# Substitutions in a minibinder against an FeS cluster biogenesis domain-containing protein

The target was an FeS cluster biogenesis domain-containing protein.

Target sequence: MEQKQAIVSITDKAAEKVRALMEQEGEEDLALRIGVRPGGCSGFQYSIYFDDEIGEDDEVFETKGVKILVDAMSVPYLMGSEFDWQESLMGAGFVVNNPNVQGSCGCGGSFTC

Starting binder: NHNYNYFYYYQYEFLKNQFKKYLKEAKKKGGKKALKKAKRIIRSFLLFAGGKERKIVKKFIKKAAKQEDPKEIEKIFEEMLRALKKLQ

All structures and all effects of sequence changes were computed predictions rather than measurements.

1. The predicted effect of asparagine in place of Lys29 was essentially no change in binding, and the starting design remained the baseline. Neither side chain at this binder loop position made lasting contact with the target.

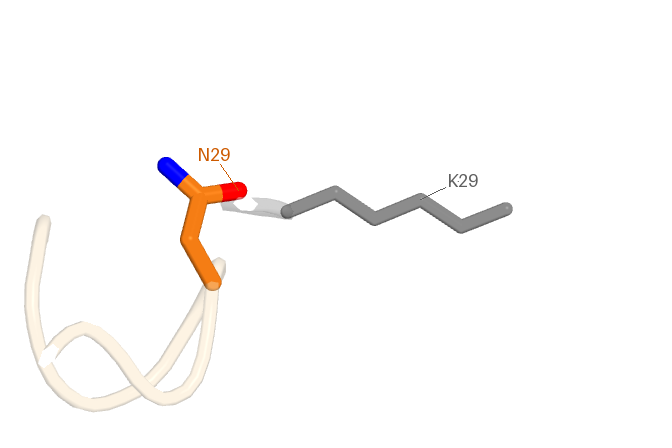
Asparagine (orange) in place of Lys29 (gray), with no target residue (blue in other close-ups) near enough to draw. Throughout, dashed lines are the polar contacts of just the one model drawn; the description keeps to bonds found in a majority of the models.

2. Lysine in place of Leu46 left the modelled interaction about as strong and was not kept. On helix 2, leucine had rested against target Glu25. Lysine formed a salt bridge with it and hydrogen-bonded to target Gln24 and the target's Leu21 backbone, without evident benefit.

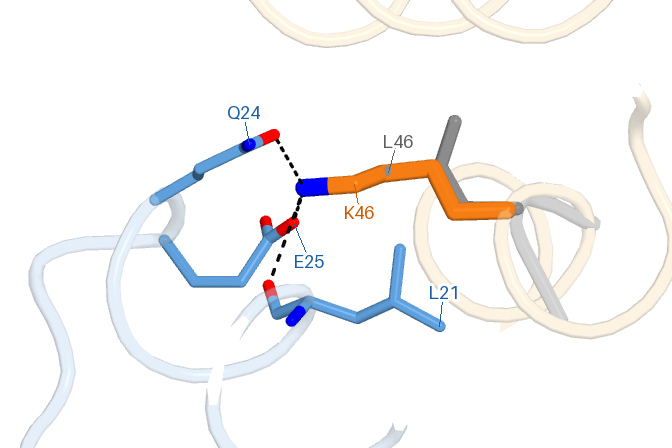
Lysine in place of Leu46, with target Leu21, Gln24 and Glu25.

3. The variant with tryptophan in place of Tyr8, glutamate in place of Lys37, aspartate in place of Ser44 and isoleucine in place of Leu47 was predicted to bind far less tightly than the baseline. It could not be placed reliably. Lys37 had paired with target Asp51 and Glu53, so charge repulsion may have contributed, although no substitution was isolated.

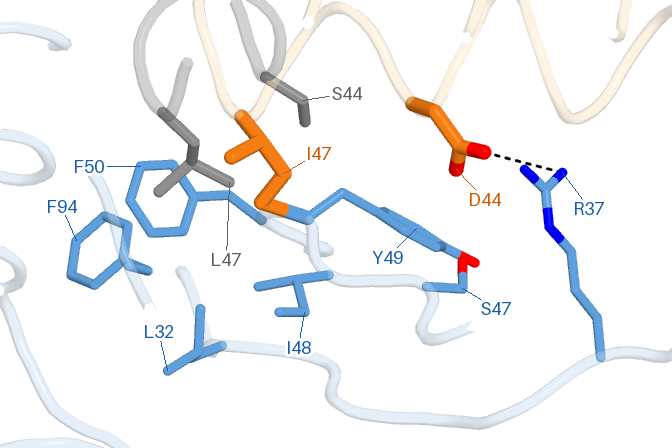
Isoleucine in place of Leu47 and aspartate in place of Ser44, with target Ile48, Tyr49 and Phe50.

4. With phenylalanine in place of Asn3 and tryptophan in place of Leu15, the binder was predicted to fall far short of the baseline. Loop position 3 remained peripheral, while Trp15 on helix 1 hydrogen-bonded to the backbone of target Ile48, a residue leucine had only grazed. These contacts did not explain the loss.

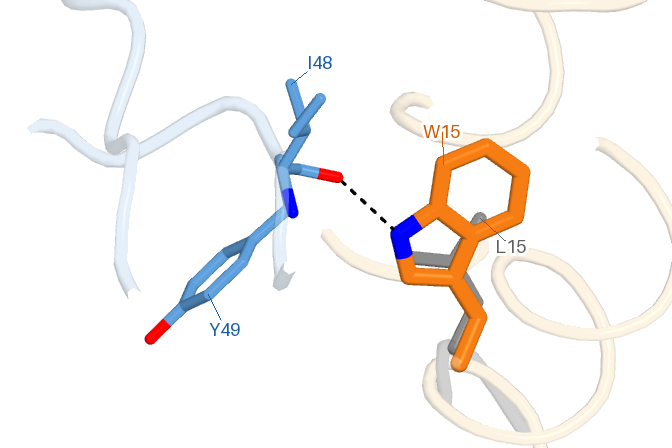
Tryptophan in place of Leu15, with target Ile48 and Tyr49.

5. Following the introduction of arginine in place of Asn17 and leucine in place of Arg43, predicted binding was enhanced, and this variant became the baseline. Leu43 still lay against target Glu25 and Phe50 but gave up salt bridges to target Glu25 and Glu27. Position 17, previously free, now sat near the like-charged target Arg37. Nonpolar packing beside the aromatic ring was a plausible benefit, but neither substitution was tested alone.

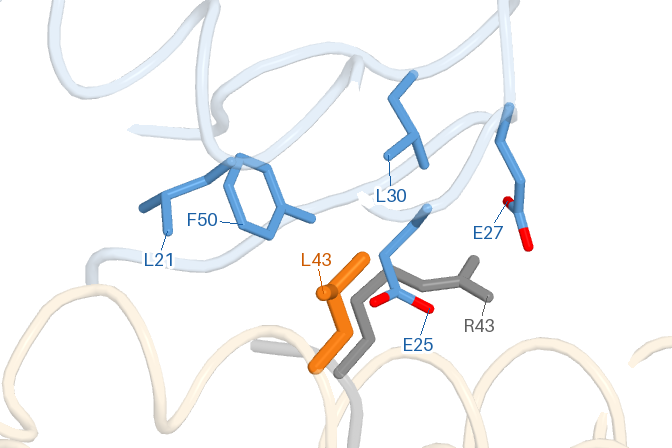
Leucine in place of Arg43, with target Glu25, Glu27 and Phe50.

6. The computed result for asparagine in place of Tyr10 was little change, and the baseline stood. The ring had lain against target Gln45, Cys107 and Gly109. Asn10 instead hydrogen-bonded to target Gln45 and, through its own backbone, to target Arg37, perhaps offsetting the lost packing.

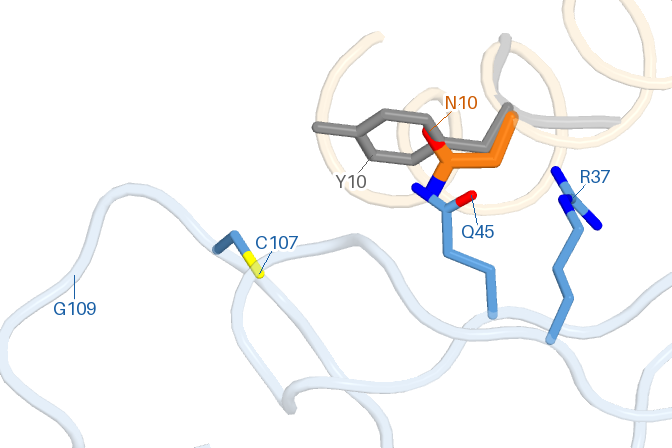
Asparagine in place of Tyr10, with target Arg37, Gln45, Cys107 and Gly109.

7. Phenylalanine in place of Leu46 greatly weakened the modelled interaction. Both side chains contacted target Leu21, but binder Arg54 now approached the like-charged target Lys17, and binder Lys33 lost a salt bridge to target Glu53. Since flexible lysine had been tolerated here, the rigid ring may have fitted poorly.

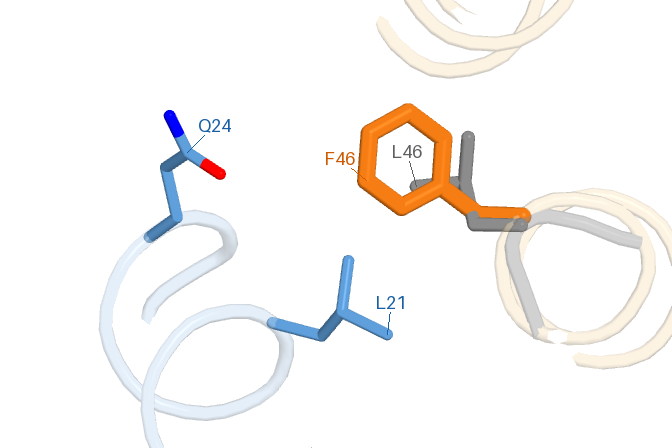
Phenylalanine in place of Leu46, with target Leu21 and Gln24.

8. The variant with glutamate in place of Phe14 and isoleucine in place of Ser44 was expected to bind much less tightly than the baseline. No dependable arrangement emerged. Phe14 had covered target Arg37, Ser47 and Tyr49, while Ser44 had touched that tyrosine and hydrogen-bonded to the target's Phe50 backbone. Losing either the ring or the hydroxyl could have mattered.

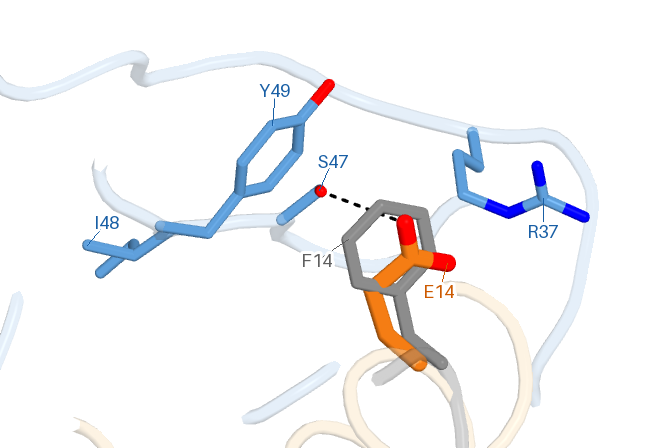
Glutamate in place of Phe14, with target Arg37, Ser47 and Tyr49.

9. With leucine in place of Phe48, the binder was predicted to underperform the baseline. The ring had rested on target Ile48, whereas leucine found no consistent partner, and binder Gln11 lost its hydrogen bond to the target's Tyr46 backbone. Leucine probably lacked the necessary reach.

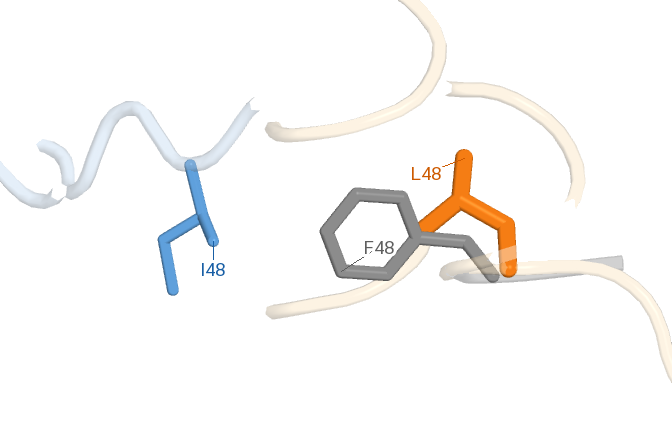
Leucine in place of Phe48, with target Ile48.

10. After tyrosine was put in place of Phe14, leucine in place of Arg17, isoleucine in place of Arg40 and lysine in place of Phe48, predicted binding was reduced. Position 14 lost target Ser47, position 17 no longer neighboured target Arg37, and position 40 lost its salt bridges, although Lys48 still reached target Ile48. The binder shifted and lost hydrogen bonds to the backbone of target Tyr46 and Phe94, possibly explaining the decline.

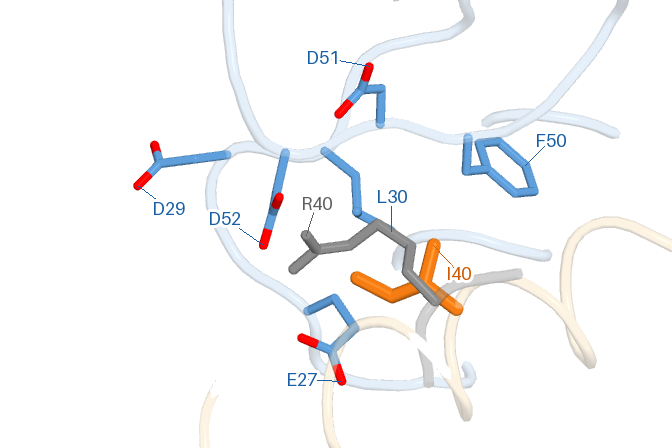
Isoleucine in place of Arg40, with target Glu27, Leu30, Phe50 and Asp52.

11. The prediction for leucine in place of Arg40 was a gain in binding, making this variant the baseline. Leucine stayed against target Leu30, Asp51 and Asp52 but surrendered contact with target Phe50 and salt bridges to target Glu27 and Asp52. Binder Lys37 picked up that aspartate. Nonpolar packing apparently sufficed here, suggesting that the missing salt bridges alone had not caused the preceding variant's decline.

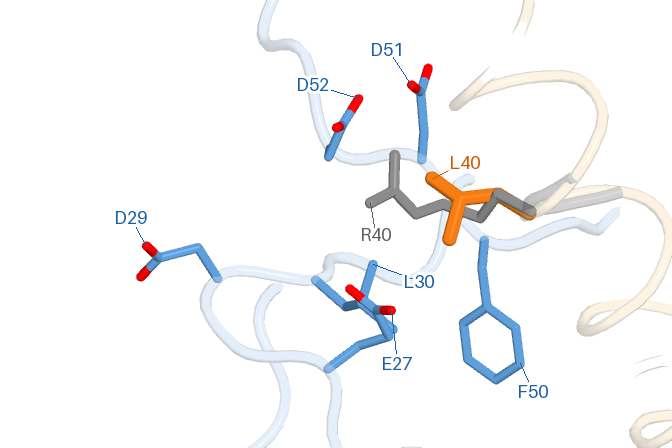
Leucine in place of Arg40, with target Leu30, Asp51 and Asp52.

12. Together, isoleucine in place of His2, valine in place of Gln11, threonine in place of Arg17 and valine in place of Leu47 sharply weakened the modelled interaction. Ile2 and Thr17 had no stable partners. Val11 could not reproduce glutamine's hydrogen bonds to the backbone of target Tyr46 and Ile48. The shorter Val47 retained target Phe50 and Phe94 but lost target Leu21, Leu32, Ile48 and Tyr49. Either valine could have been costly.

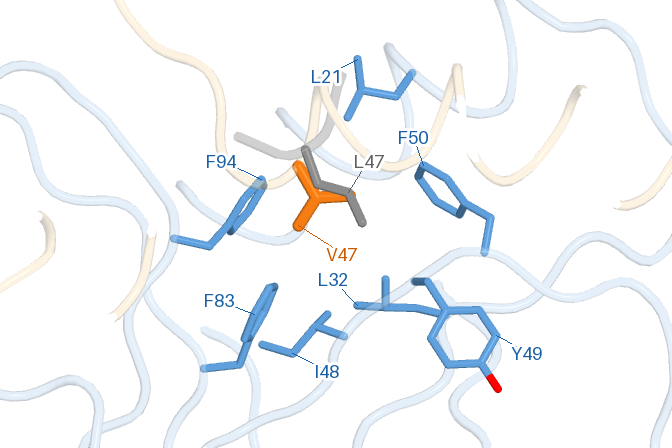
Valine in place of Leu47, with target Leu21, Leu32, Phe50 and Phe94.

13. The variant with proline in place of both His2 and Tyr4, arginine in place of Lys36 and alanine in place of Lys86 was predicted to bind more tightly and became the baseline. Arg36 kept lysine's salt bridge to target Asp52 and also reached target Glu27. Its broad, charged head may have suited this acidic patch, although the other substitutions, which made no persistent target contact, could have helped indirectly.

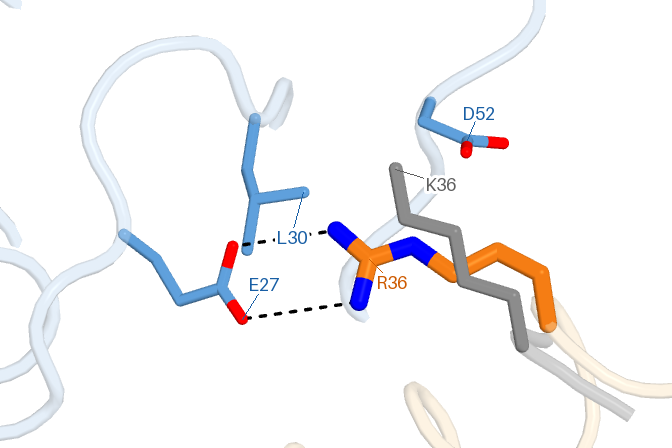
Arginine in place of Lys36, with target Glu27, Leu30 and Asp52.

14. With lysine in place of Leu15, methionine in place of Leu40, valine in place of Leu46 and alanine in place of Leu47, the binder was predicted to trail the baseline badly. Its position on the target was uncertain. Leu46 and Leu47 had both contacted target Leu21, and the latter also target Leu32, Phe50 and Phe94, so shortening them plausibly removed important hydrophobic packing.

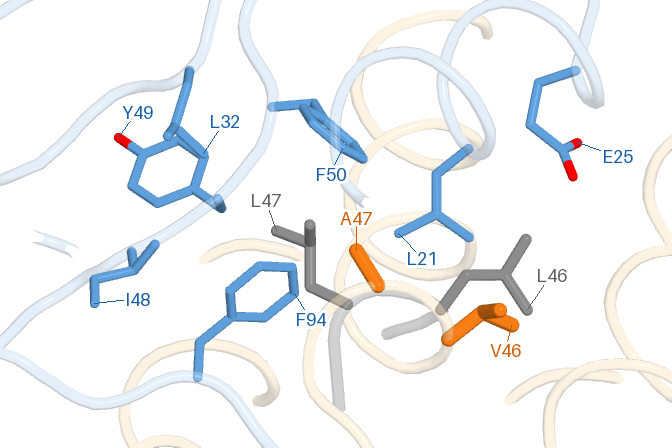
Alanine in place of Leu47 and valine in place of Leu46, with target Leu21, Leu32, Phe50 and Phe94.

15. Once methionine was put in place of Gln18, predicted binding was essentially unaltered, and the baseline was retained. Methionine settled against target Tyr49, which glutamine had only brushed, but the closer contact brought no clear advantage.

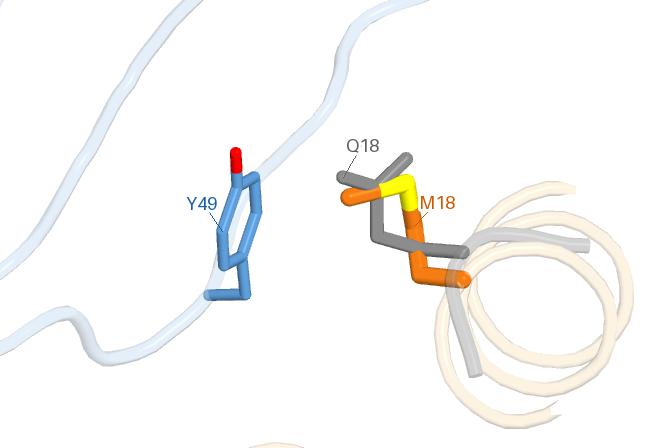
Methionine in place of Gln18, with target Tyr49.

16. The computed result for aspartate in place of Leu43 and isoleucine in place of Leu47 was a large loss of binding. Asp43 lost target Phe50 and put a negative charge beside target Glu25. Ile47 exchanged target Leu21 and Leu32 for target Ile48 and Tyr49. Repulsion, altered side-chain branching or both may have been responsible.

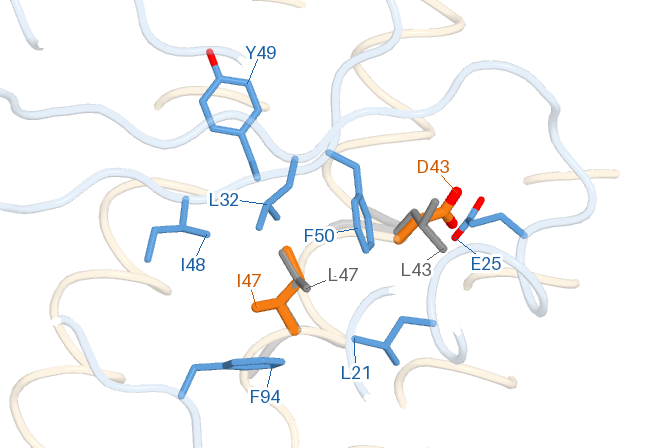
Isoleucine in place of Leu47 and aspartate in place of Leu43, with target Leu21, Glu25, Leu32 and Phe50.

17. Tyrosine in place of Phe7, histidine in place of Phe14, phenylalanine in place of Leu15 and glutamine in place of Arg54 severely weakened the modelled interaction. Position 7 left target Tyr46, Ile48 and Val96 for target Gly109, perhaps because a hydroxyl suited that nonpolar site poorly. His14 hydrogen-bonded to target Arg37 and Ser47, Phe15 met target Tyr49, and position 54 stayed marginal. Binder Tyr8 and Gln11 lost hydrogen bonds to the target backbone, another possible cause.

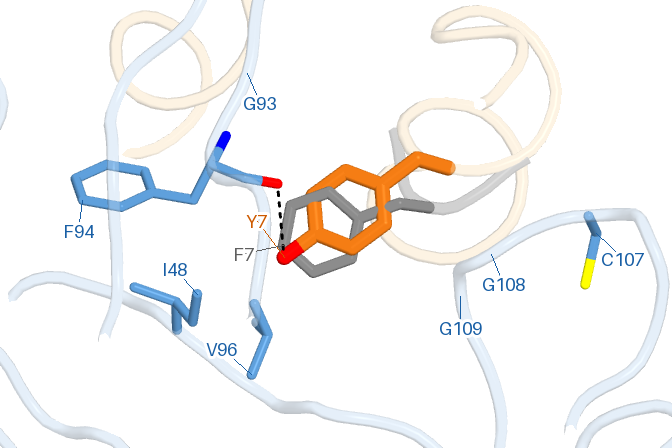
Tyrosine in place of Phe7, with target Ile48, Val96 and Gly109.

18. The variant with alanine in place of Tyr10, arginine in place of Gln11, isoleucine in place of Phe14 and aspartate in place of Lys37 was expected to bind far more weakly than the baseline. No trustworthy complex was obtained. The substitutions removed aromatic rings and the backbone-binding glutamine from helix 1 and reversed a charge facing target Asp51 and Glu53; their effects could not be separated.

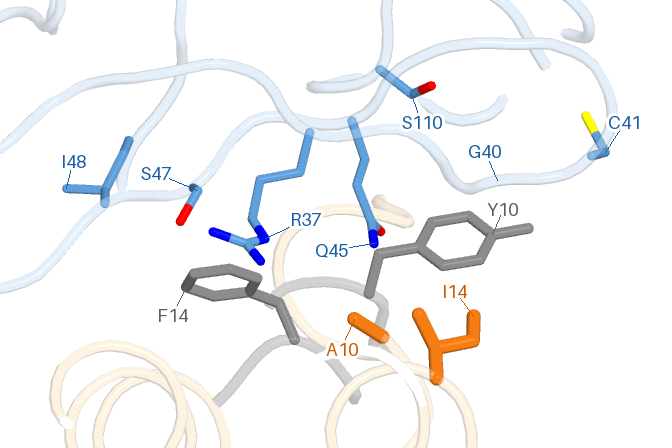
Alanine in place of Tyr10 and isoleucine in place of Phe14, with target Arg37, Gln45 and Ser47.

19. With isoleucine in place of both Tyr6 and Ser44, asparagine in place of Gln11 and glutamine in place of Phe48, the binder was predicted to fare much worse than the baseline. It moved on the target, with position 6 leaving target Cys107 and position 48 leaving target Ile48. Ile44 touched target Ile48 and Phe50, but neither it nor binder Asn11 preserved the hydrogen bonds to the target backbone, which may have held the helices in register.

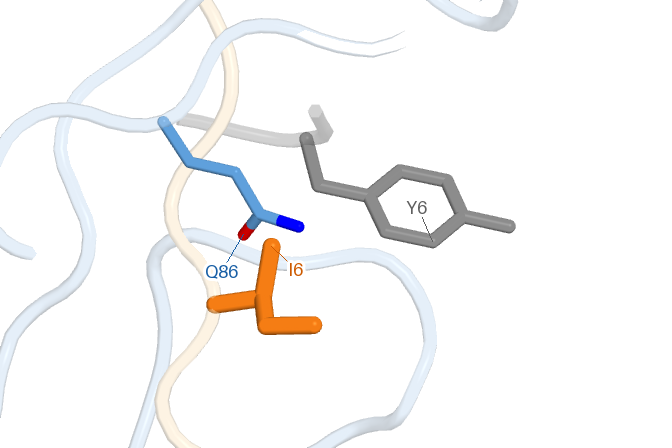
Isoleucine in place of Tyr6, with target Gln86 and the old binder laid onto the new pose.

The best design was variant 13, predicted to bind far better than the starting binder. It carried the new residues Pro2, Pro4, Arg17, Arg36, Leu40, Leu43 and Ala86.

Final binder: NPNPNYFYYYQYEFLKRQFKKYLKEAKKKGGKKALRKAKLIILSFLLFAGGKERKIVKKFIKKAAKQEDPKEIEKIFEEMLRALKALQ

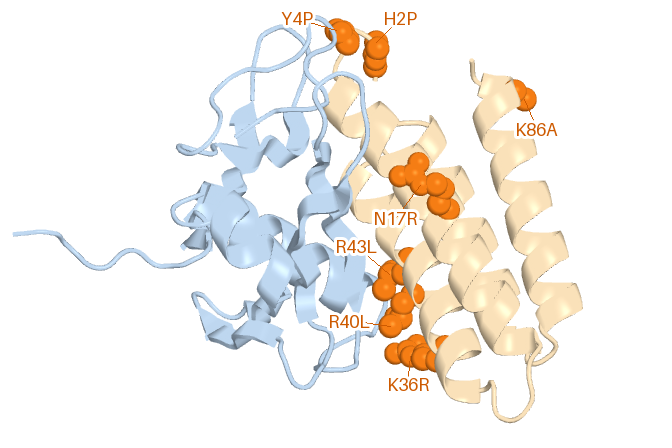
The final complex, with the target pale blue, the binder pale orange and side chains that differ from the start as orange spheres.

On binder helix 2, the predictions favored leucine at 47 against target Leu21, Leu32, Phe50 and Phe94, leucines at 40 and 43, and phenylalanine at 48. They also favored serine at 44 for bonding to the target backbone, and positive side chains at 36 and 37 facing target Glu27 and Asp51 to Glu53. On helix 1, they favored aromatic residues at 6, 7, 8 and 14, with Tyr8 and Gln11 hydrogen-bonding to the backbone of the target's strands. Binder position 10 tolerated asparagine, and 46 tolerated lysine.

Single substitutions supported leucine over arginine at binder position 40 and argued against phenylalanine at 46 and leucine at 48. Less certainly, because the substitutions came in groups, the predictions disfavored acidic residues at 37, 43 and 44, smaller or beta-branched residues at 47, and replacement of binder Gln11 or Ser44.